The target is the bacillithiol system redox-active protein YtxJ from Paenisporosarcina cavernae.

Target sequence: MTYMHTITTTEQWEQAKEHSRSEAVFVMKTSNTCPISLRAEIEYKQFETNVPKYNLVVQHARDISNLIAEELDVRHESPQVFLLKDGECIWQETHSAITRKTLQEAAENFA

Starting minibinder: HLSEEERKQAYLLIGRAISRIVVDNLDNPEIVRRYVELMDRLTDSYVRVLGGEPFDENEEFDEEEAEHWDPVEKSLRYMRWVLRKLLRQL

In silico complex, binder last:
Amino acid sequence: MTYMHTITTTEQWEQAKEHSRSEAVFVMKTSNTCPISLRAEIEYKQFETNVPKYNLVVQHARDISNLIAEELDVRHESPQVFLLKDGECIWQETHSAITRKTLQEAAENFA
Amino acid sequence: HLSEEERKQAYLLIGRAISRIVVDNLDNPEIVRRYVELMDRLTDSYVRVLGGEPFDENEEFDEEEAEHWDPVEKSLRYMRWVLRKLLRQL
């Protein structure tokens, strides 16, 4: 099981962006109150990959979630997962489309 | 005594807590199994008060039928369904 990095501060988000300059990284937004987010979070946690995985719980980091949407110029969704490279979103999926299969395809095609 | 709305919120809170415990302990099959069973009992308890039928372990989540459930019932049944799919993978 790969280690997951939790983003709760702006500094941690900056660190994730800096990491993405060296290699593509996954970043997932989850919600603690949305049942659809539960399924996606399980898929993400169980997804085995060499690509670094980051996560952010929207209820614990609302301002950072908004900052991410602004900086990447993408509409906020929850659940939502990005593949980040050089500080840019190069792939994303939302809601029920977040599966180990779509995550694996993203890692193979873009990471 | 709790109002009907407070009862509904309590069920949601407990369901979310069970789900969180499972997700935070994915590497421990016994914890997962125990808390999925707890989710089953919680959901059955809620549904039985509404006069619904007992849950079938192999039941899929039916989007059309879910349109007729109140929001709490829908959320509980969805979380149960997700957690049971997880349990089958272990």
């Amino acid at each position: 099981m790969t280690y997951m990095h939790t983003i709760t501060t702006t500094e941690q988000w900056e660190q994730a962006k800096e990491h993405s300059r060296s290699e593509a990284v996954f970043v997932m937004k989850t919600s603690n109150t949305c049942p659809i987010s539960l399924r996606a979070e399980i898929e993400y946690k169980q997804f085995e990959t060499n690509v670094p995985k980051y996560n952010l719980v929207v209820q614990h980091a609302r301002d950072i979630s908004n900052l991410i949407a602004e900086e990447l110029d993408v509409r906020h969704e929850s659940p939502q997962v990005f593949l980040l490279k050089d500080g840019e979103c190069i792939w994303q999926e939302t809601h029920s489309a977040i599966t180990r299969k779509t995550l694996q395809e993203a890692a193979e095609n873009f990471a | 005594h709790l109002s009907e709305e407070e009862r509904k919120q309590a069920y949601l809170l407990i369901g979310r807590a069970i789900s969180r415990i499972v997700v935070d302990n994915l590497d421990n099959p016994e914890i997962v199994r125990r808390y999925v069973e707890l989710m089953d009992r919680l959901t059955d308890s809620y549904v039985r008060v509404l006069g619904g039928e007992p849950f079938d372990e192999n039941e899929e989540f039916d989007e059309e039928e879910a349109e007729h459930w109140d929001p709490v019932e829908k959320s509980l049944r969805y979380m149960r369904w997700v957690l049971r799919k997880l349990l089958r993978q272990l």

Every structure and effect described here is a computer model's prediction, not a measurement.

## Design 1

Q: The starting binder is the first template. What do the swaps L26V and V82A do to it?

A: They are predicted to impair binding. The binder's loop residue Leu26 rests against target Lys45, and Val82, in helix 4, against target Leu38 and Arg39. Both smaller replacements only graze the target. New contacts from binder Trp81 and Leu86 apparently cannot compensate, and the template stays.

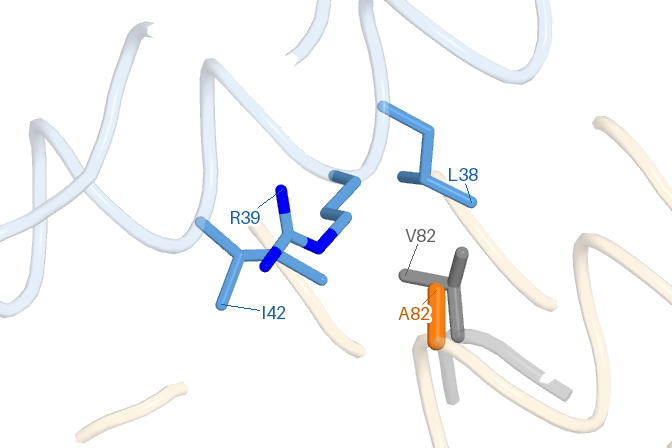
V82A near target Leu38, Arg39 and Ile42, with the old side chain gray, the new one orange and target residues blue. These views use one predicted model apiece and draw its polar contacts as dashes; the discussion ignores those that don't recur across predictions.

## Design 2

Q: Does N28D, in a binder loop, matter?

A: Predicted binding is about the same, so the swap is not kept. Neither Asn28 nor Asp28 makes steady contact with the target, which probably leaves the added charge little to act on.

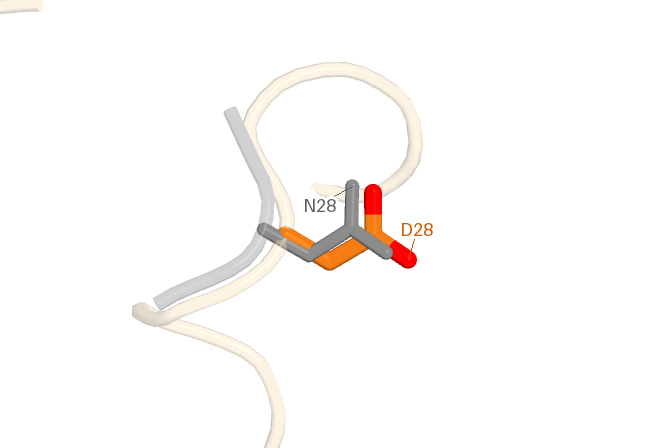
N28D, with no target residue close enough to draw.

## Design 3

Q: What follows from R16Q in helix 1?

A: The model sees little difference, and the template stands. Arg16 lies against target Thr33, whereas Gln16 just brushes Asn32 and Thr33. Arginine's charge seems dispensable here.

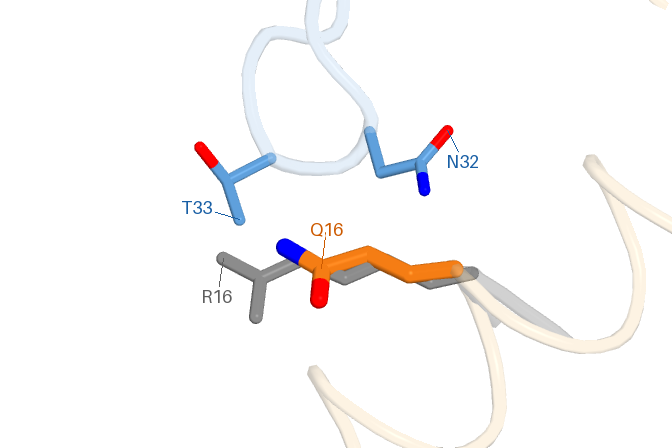
R16Q beside target Asn32 and Thr33.

## Design 4

Q: How do R20Y and V23N, both in helix 1, fare?

A: This design is much less likely to bind, by the model, and is dropped. Arg20 hydrogen-bonds to target Asn32 and forms a salt bridge with Glu41, while Tyr20 holds no steady contact. Asn23 keeps valine's backbone hydrogen bond to target Lys45 and adds a hydrogen bond to Glu41, but gives up the packing against Glu41, Ile42 and Lys45. Either loss could be responsible.

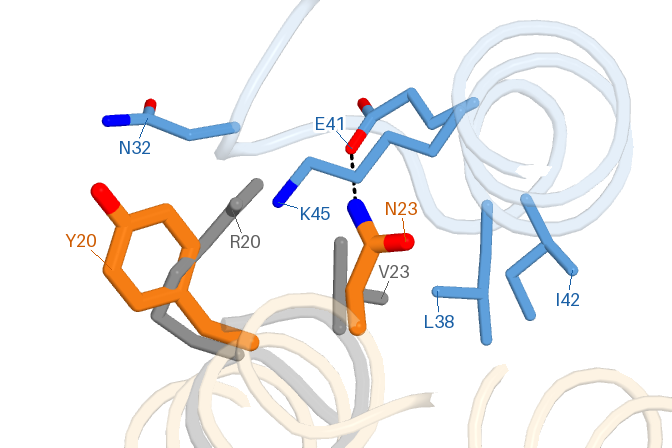
V23N and R20Y with target Asn32, Leu38, Glu41, Ile42 and Lys45.

## Design 5

Q: What about R16K, R20K and Y78H?

A: Together they are expected to hurt badly, and none is kept. Lys16 still meets target Thr33. Lys20 retains the positive charge but loses the bonds to Asn32 and Glu41, suggesting that arginine's reach and forked tip matter. In helix 4, Tyr78 covers target Pro35 and Ile36, but the smaller His78 covers only Pro35.

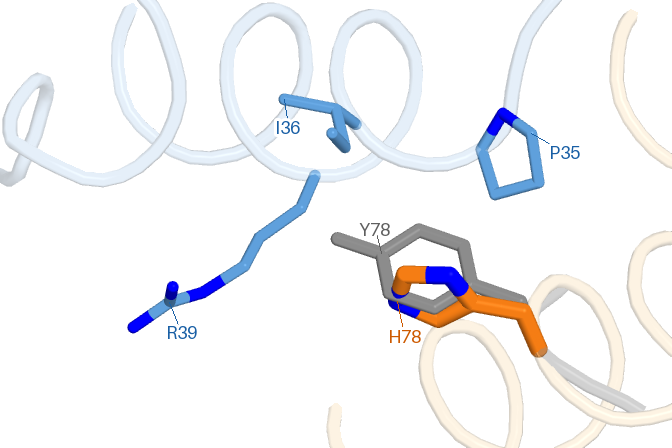
Y78H near target Pro35, Ile36 and Arg39.

## Design 6

Q: What is the effect of L83A in helix 4?

A: It is predicted to impair binding, so the template keeps leucine. Leu83 sits against target Leu38, and alanine makes no lasting contact. Binder Val23 now touches Leu38, but that seems not to replace the lost hydrophobic packing.

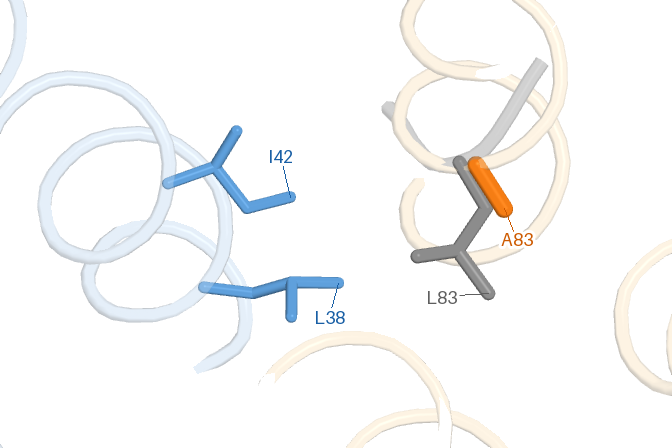
L83A near target Leu38 and Ile42.

## Design 7

Q: What happens with R20F, L26K and S75T?

A: Binding becomes far less likely, by the model, and the swaps are discarded. The binder cannot be placed reliably, so its new contacts are unknown. Phenylalanine cannot reproduce Arg20's polar bonds, and Lys26 would bring a positive charge near target Lys45. Ser75, in helix 4, only skims target Pro35 in the template. The three effects cannot be separated.

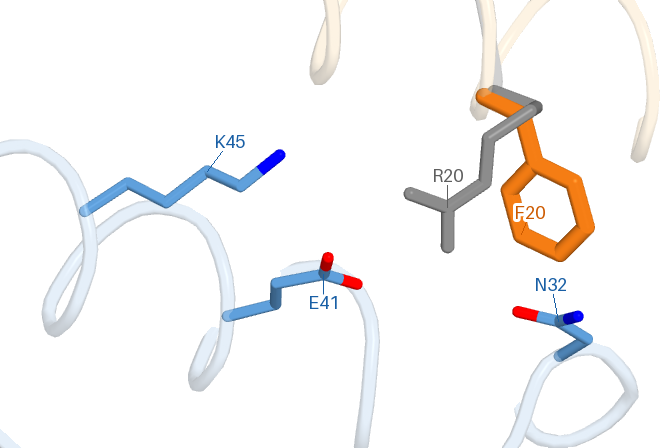
R20F laid onto the template's pose, with target Asn32, Glu41 and Lys45.

## Design 8

Q: How does R16H compare with the template?

A: Predicted binding hardly moves, and Arg16 stays. His16 hydrogen-bonds to the backbone of target Asn32 and extends the packing from Thr33 to Cys34 and Pro35. More contacts need not mean a better prediction.

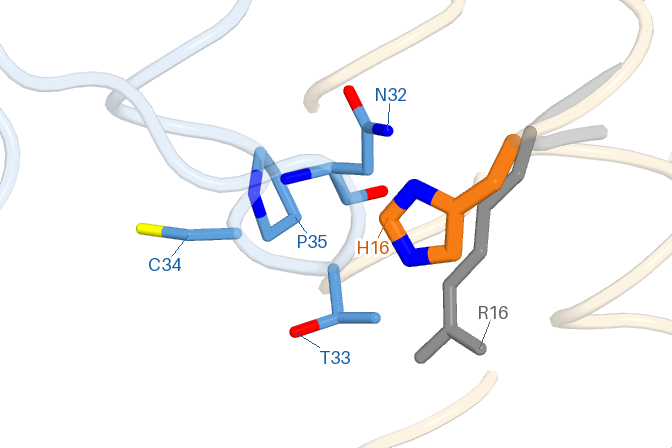
R16H with target Asn32, Thr33, Cys34 and Pro35.

## Design 9

Q: What does V23Q do by itself?

A: It is expected to hurt greatly and is not adopted. The model finds no dependable placement for the binder. Val23 nestles among target Glu41, Ile42 and Lys45, a spot that probably suits a compact, nonpolar side chain better than a longer, polar one.

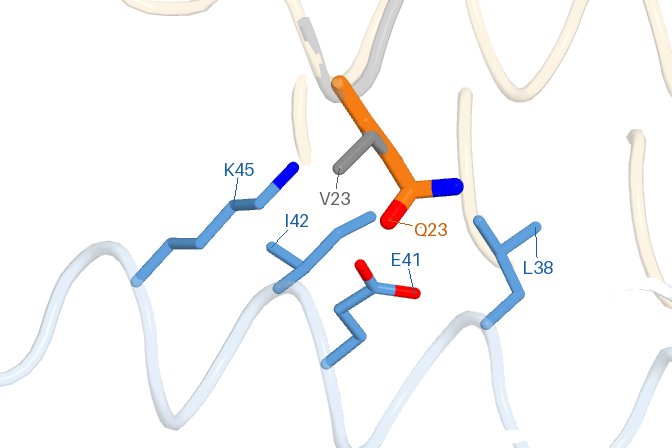
V23Q with target Leu38, Glu41, Ile42 and Lys45.

## Design 10

Q: Where do R16A, S75E and Y78R lead?

A: They are predicted to impair binding severely, and the template holds. With the binder's position uncertain, the cause is a guess. Arg78 would replace the ring lying on target Pro35 and Ile36 with a positive charge near Arg39, though Ala16 and Glu75 may also contribute.

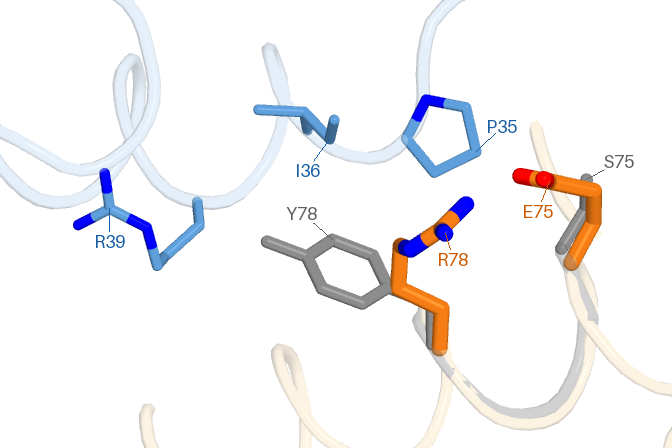
Y78R and S75E laid onto the template's pose, with target Pro35, Ile36 and Arg39.

## Design 11

Q: Does V32I, in the binder's helix 2, change anything?

A: It is predicted to improve binding, and this design becomes the template. The contacts do not explain why: neither side chain steadily touches the target, and binder Gln89 even loses its hydrogen bond to target Arg100.

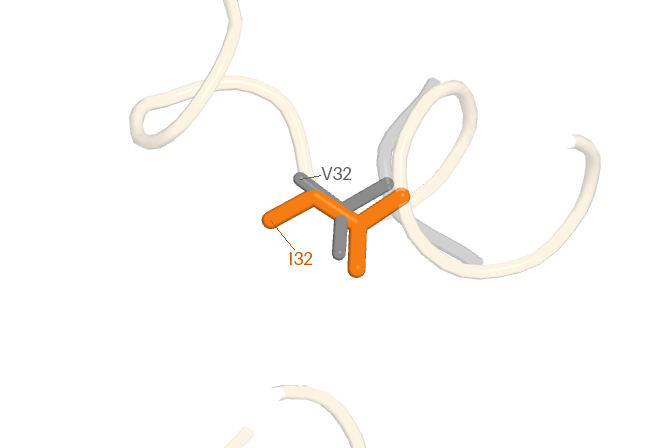
V32I, with no target residue near enough to show.

## Design 12

Q: How does the template respond to V23K and V82S?

A: The result is far less likely to bind, by the model, and is set aside. No reliable complex emerges. Lys23 would put a charge beside target Ile42 and Lys45, and Ser82 offers less nonpolar surface to Leu38 and Arg39. Either could plausibly spoil the fit.

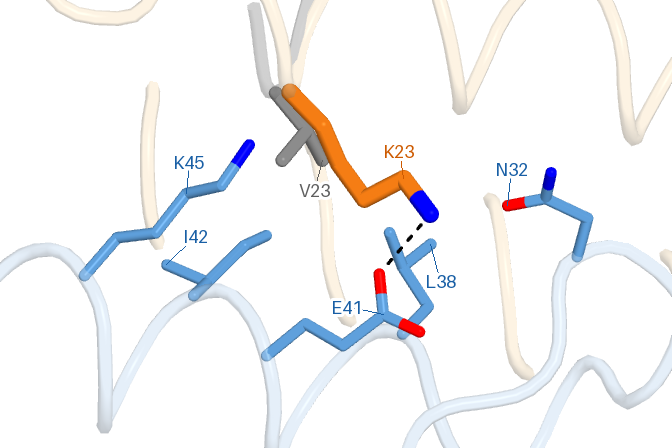
V23K with target Asn32, Leu38, Glu41, Ile42 and Lys45.

## Design 13

Q: What comes of M79L in helix 4?

A: It is expected to make little difference, so Met79 remains. In this template, methionine contacts target Leu38, while leucine contacts Pro35 instead. Binder Val23 gains contact with Leu38 as Val82 loses it, which looks like an even trade.

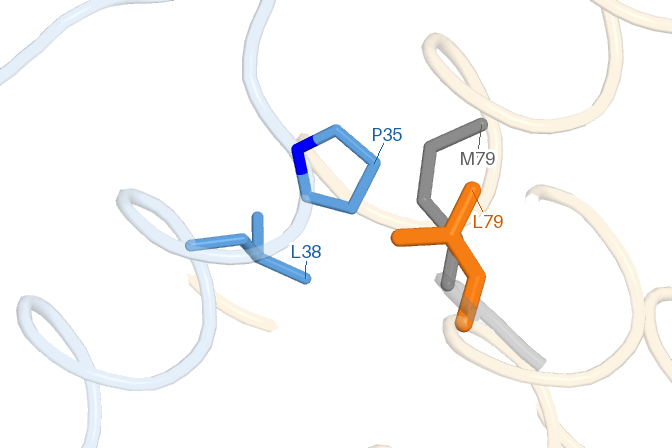
M79L with target Pro35 and Leu38.

## Design 14

Q: What do Y35G, E53P and S75D do together?

A: They are expected to help, and all three enter the template. Binder positions 35, in helix 2, and 53, in a loop, have no steady target contact before or after. Asp75 settles against target Pro35, which serine only skimmed. Binder Val23 picks up target Leu38 and Leu26 picks up Ile42, while Met79 and Val82 let go of Leu38. No one swap can be credited.

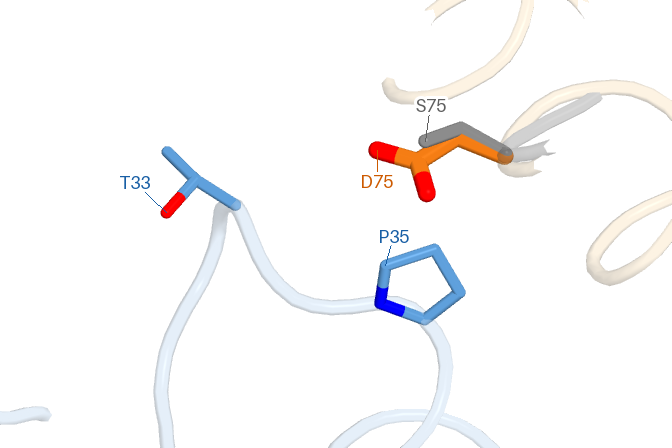
S75D near target Thr33 and Pro35.

## Design 15

Q: How do R16L and S19M, in helix 1, turn out?

A: The design is more likely to bind, by the model, and takes over as the template. Leu16 gives up the hydrogen bond that Arg16 makes here to target Thr33's backbone, but lies against both Thr33 and Pro35. Met19 meets target Leu38 as serine did, with a larger nonpolar side chain, while Val23 loses that contact. Better hydrophobic coverage may explain the gain, though neither swap is tested alone.

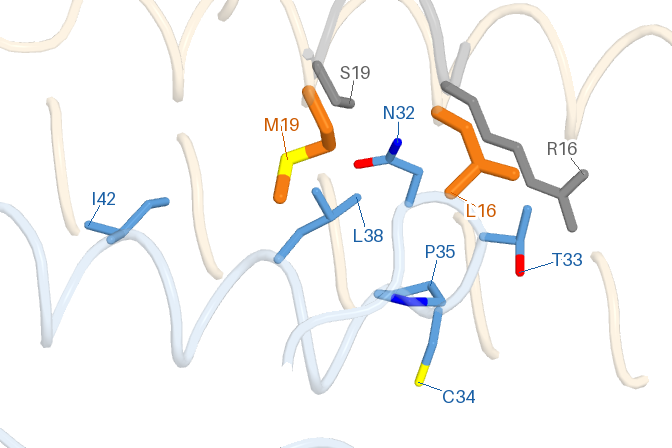
R16L and S19M with target Asn32, Thr33, Cys34, Pro35, Leu38 and Ile42.

## Design 16

Q: What is the outcome of V23W, L26A and M79F?

A: They are predicted to impair binding sharply and are not carried forward. Trp23 hydrogen-bonds to target Glu41 and reaches Gln46, but the backbone bond to Lys45 is gone. Ala26 loses leucine's contacts with target Met1, Ile42 and Lys45, and Phe79 touches Leu38 instead of Pro35. The binder shifts, perhaps to accommodate the added bulk, and Arg20 loses its bond to target Asn32.

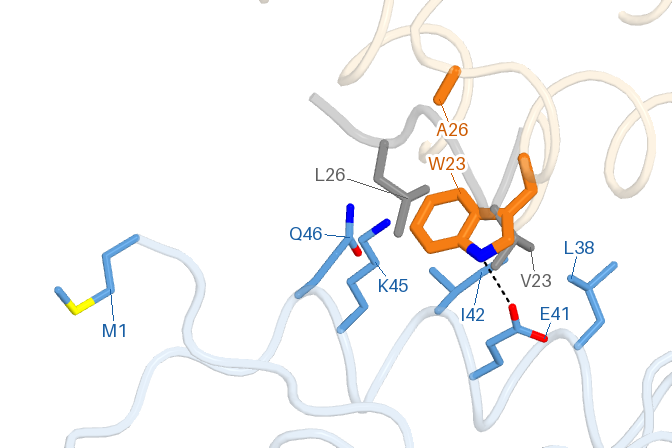
V23W and L26A with target Met1, Leu38, Glu41, Ile42, Lys45 and Gln46.

## Design 17

Q: What does D75V do?

A: It is expected to hurt considerably, so Asp75 stays. Valine still touches target Pro35, yet binder Leu16 loses its packing on Thr33 and Val23 its packing on Lys45. A branched, nonpolar side chain here may disturb how the binder sits, though the local contact does not show why.

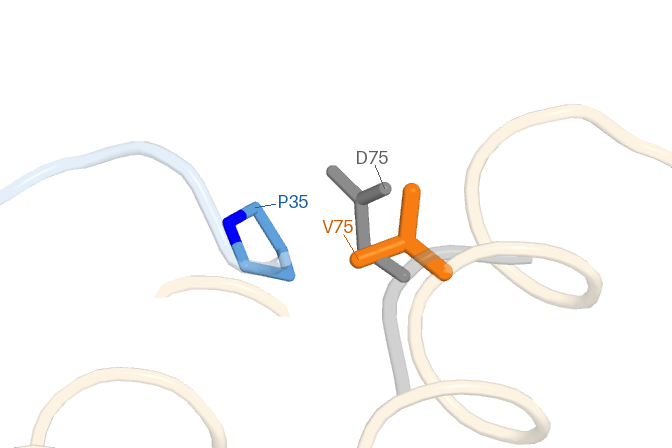
D75V beside target Pro35.

## What the predictions favor

Design 15 is the best overall and is far more likely to bind than the start, by the model. It carries R16L, S19M, V32I, Y35G, E53P and S75D.

Final sequence: HLSEEERKQAYLLIGLAIMRIVVDNLDNPEIIRRGVELMDRLTDSYVRVLGGPPFDENEEFDEEEAEHWDPVEKDLRYMRWVLRKLLRQL

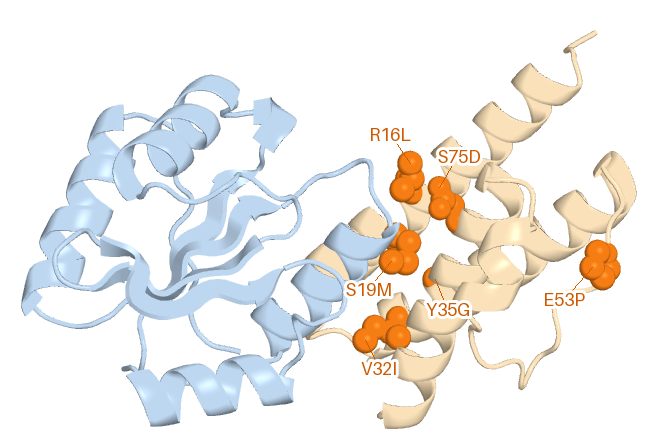
The final complex, with the target pale blue, the binder pale orange and side chains that differ from the start as orange spheres.

The predictions favor nonpolar cover for target Pro35, Leu38 and Ile42, supplied by helices 1 and 4 and the loop residue Leu26. Leu16 and Met19 suit this surface as a pair, although position 16 also tolerates glutamine or histidine, and position 79 accepts methionine or leucine. Compact Val23 belongs among target Glu41, Ile42 and Lys45. Alongside it, Arg20 bonds to target Asn32 and Glu41, and Asp24 pairs with Lys45. In helix 4, the model prefers aspartate to valine at 75, and the best design retains Tyr78 against target Pro35, Ile36 and Arg39.

Avoid polar or bulky replacements for Val23, and avoid trimming Leu83 to alanine. Replacing Arg20 or Tyr78, or shrinking Leu26 or Val82, also looks risky, although those swaps appear only in combination with others.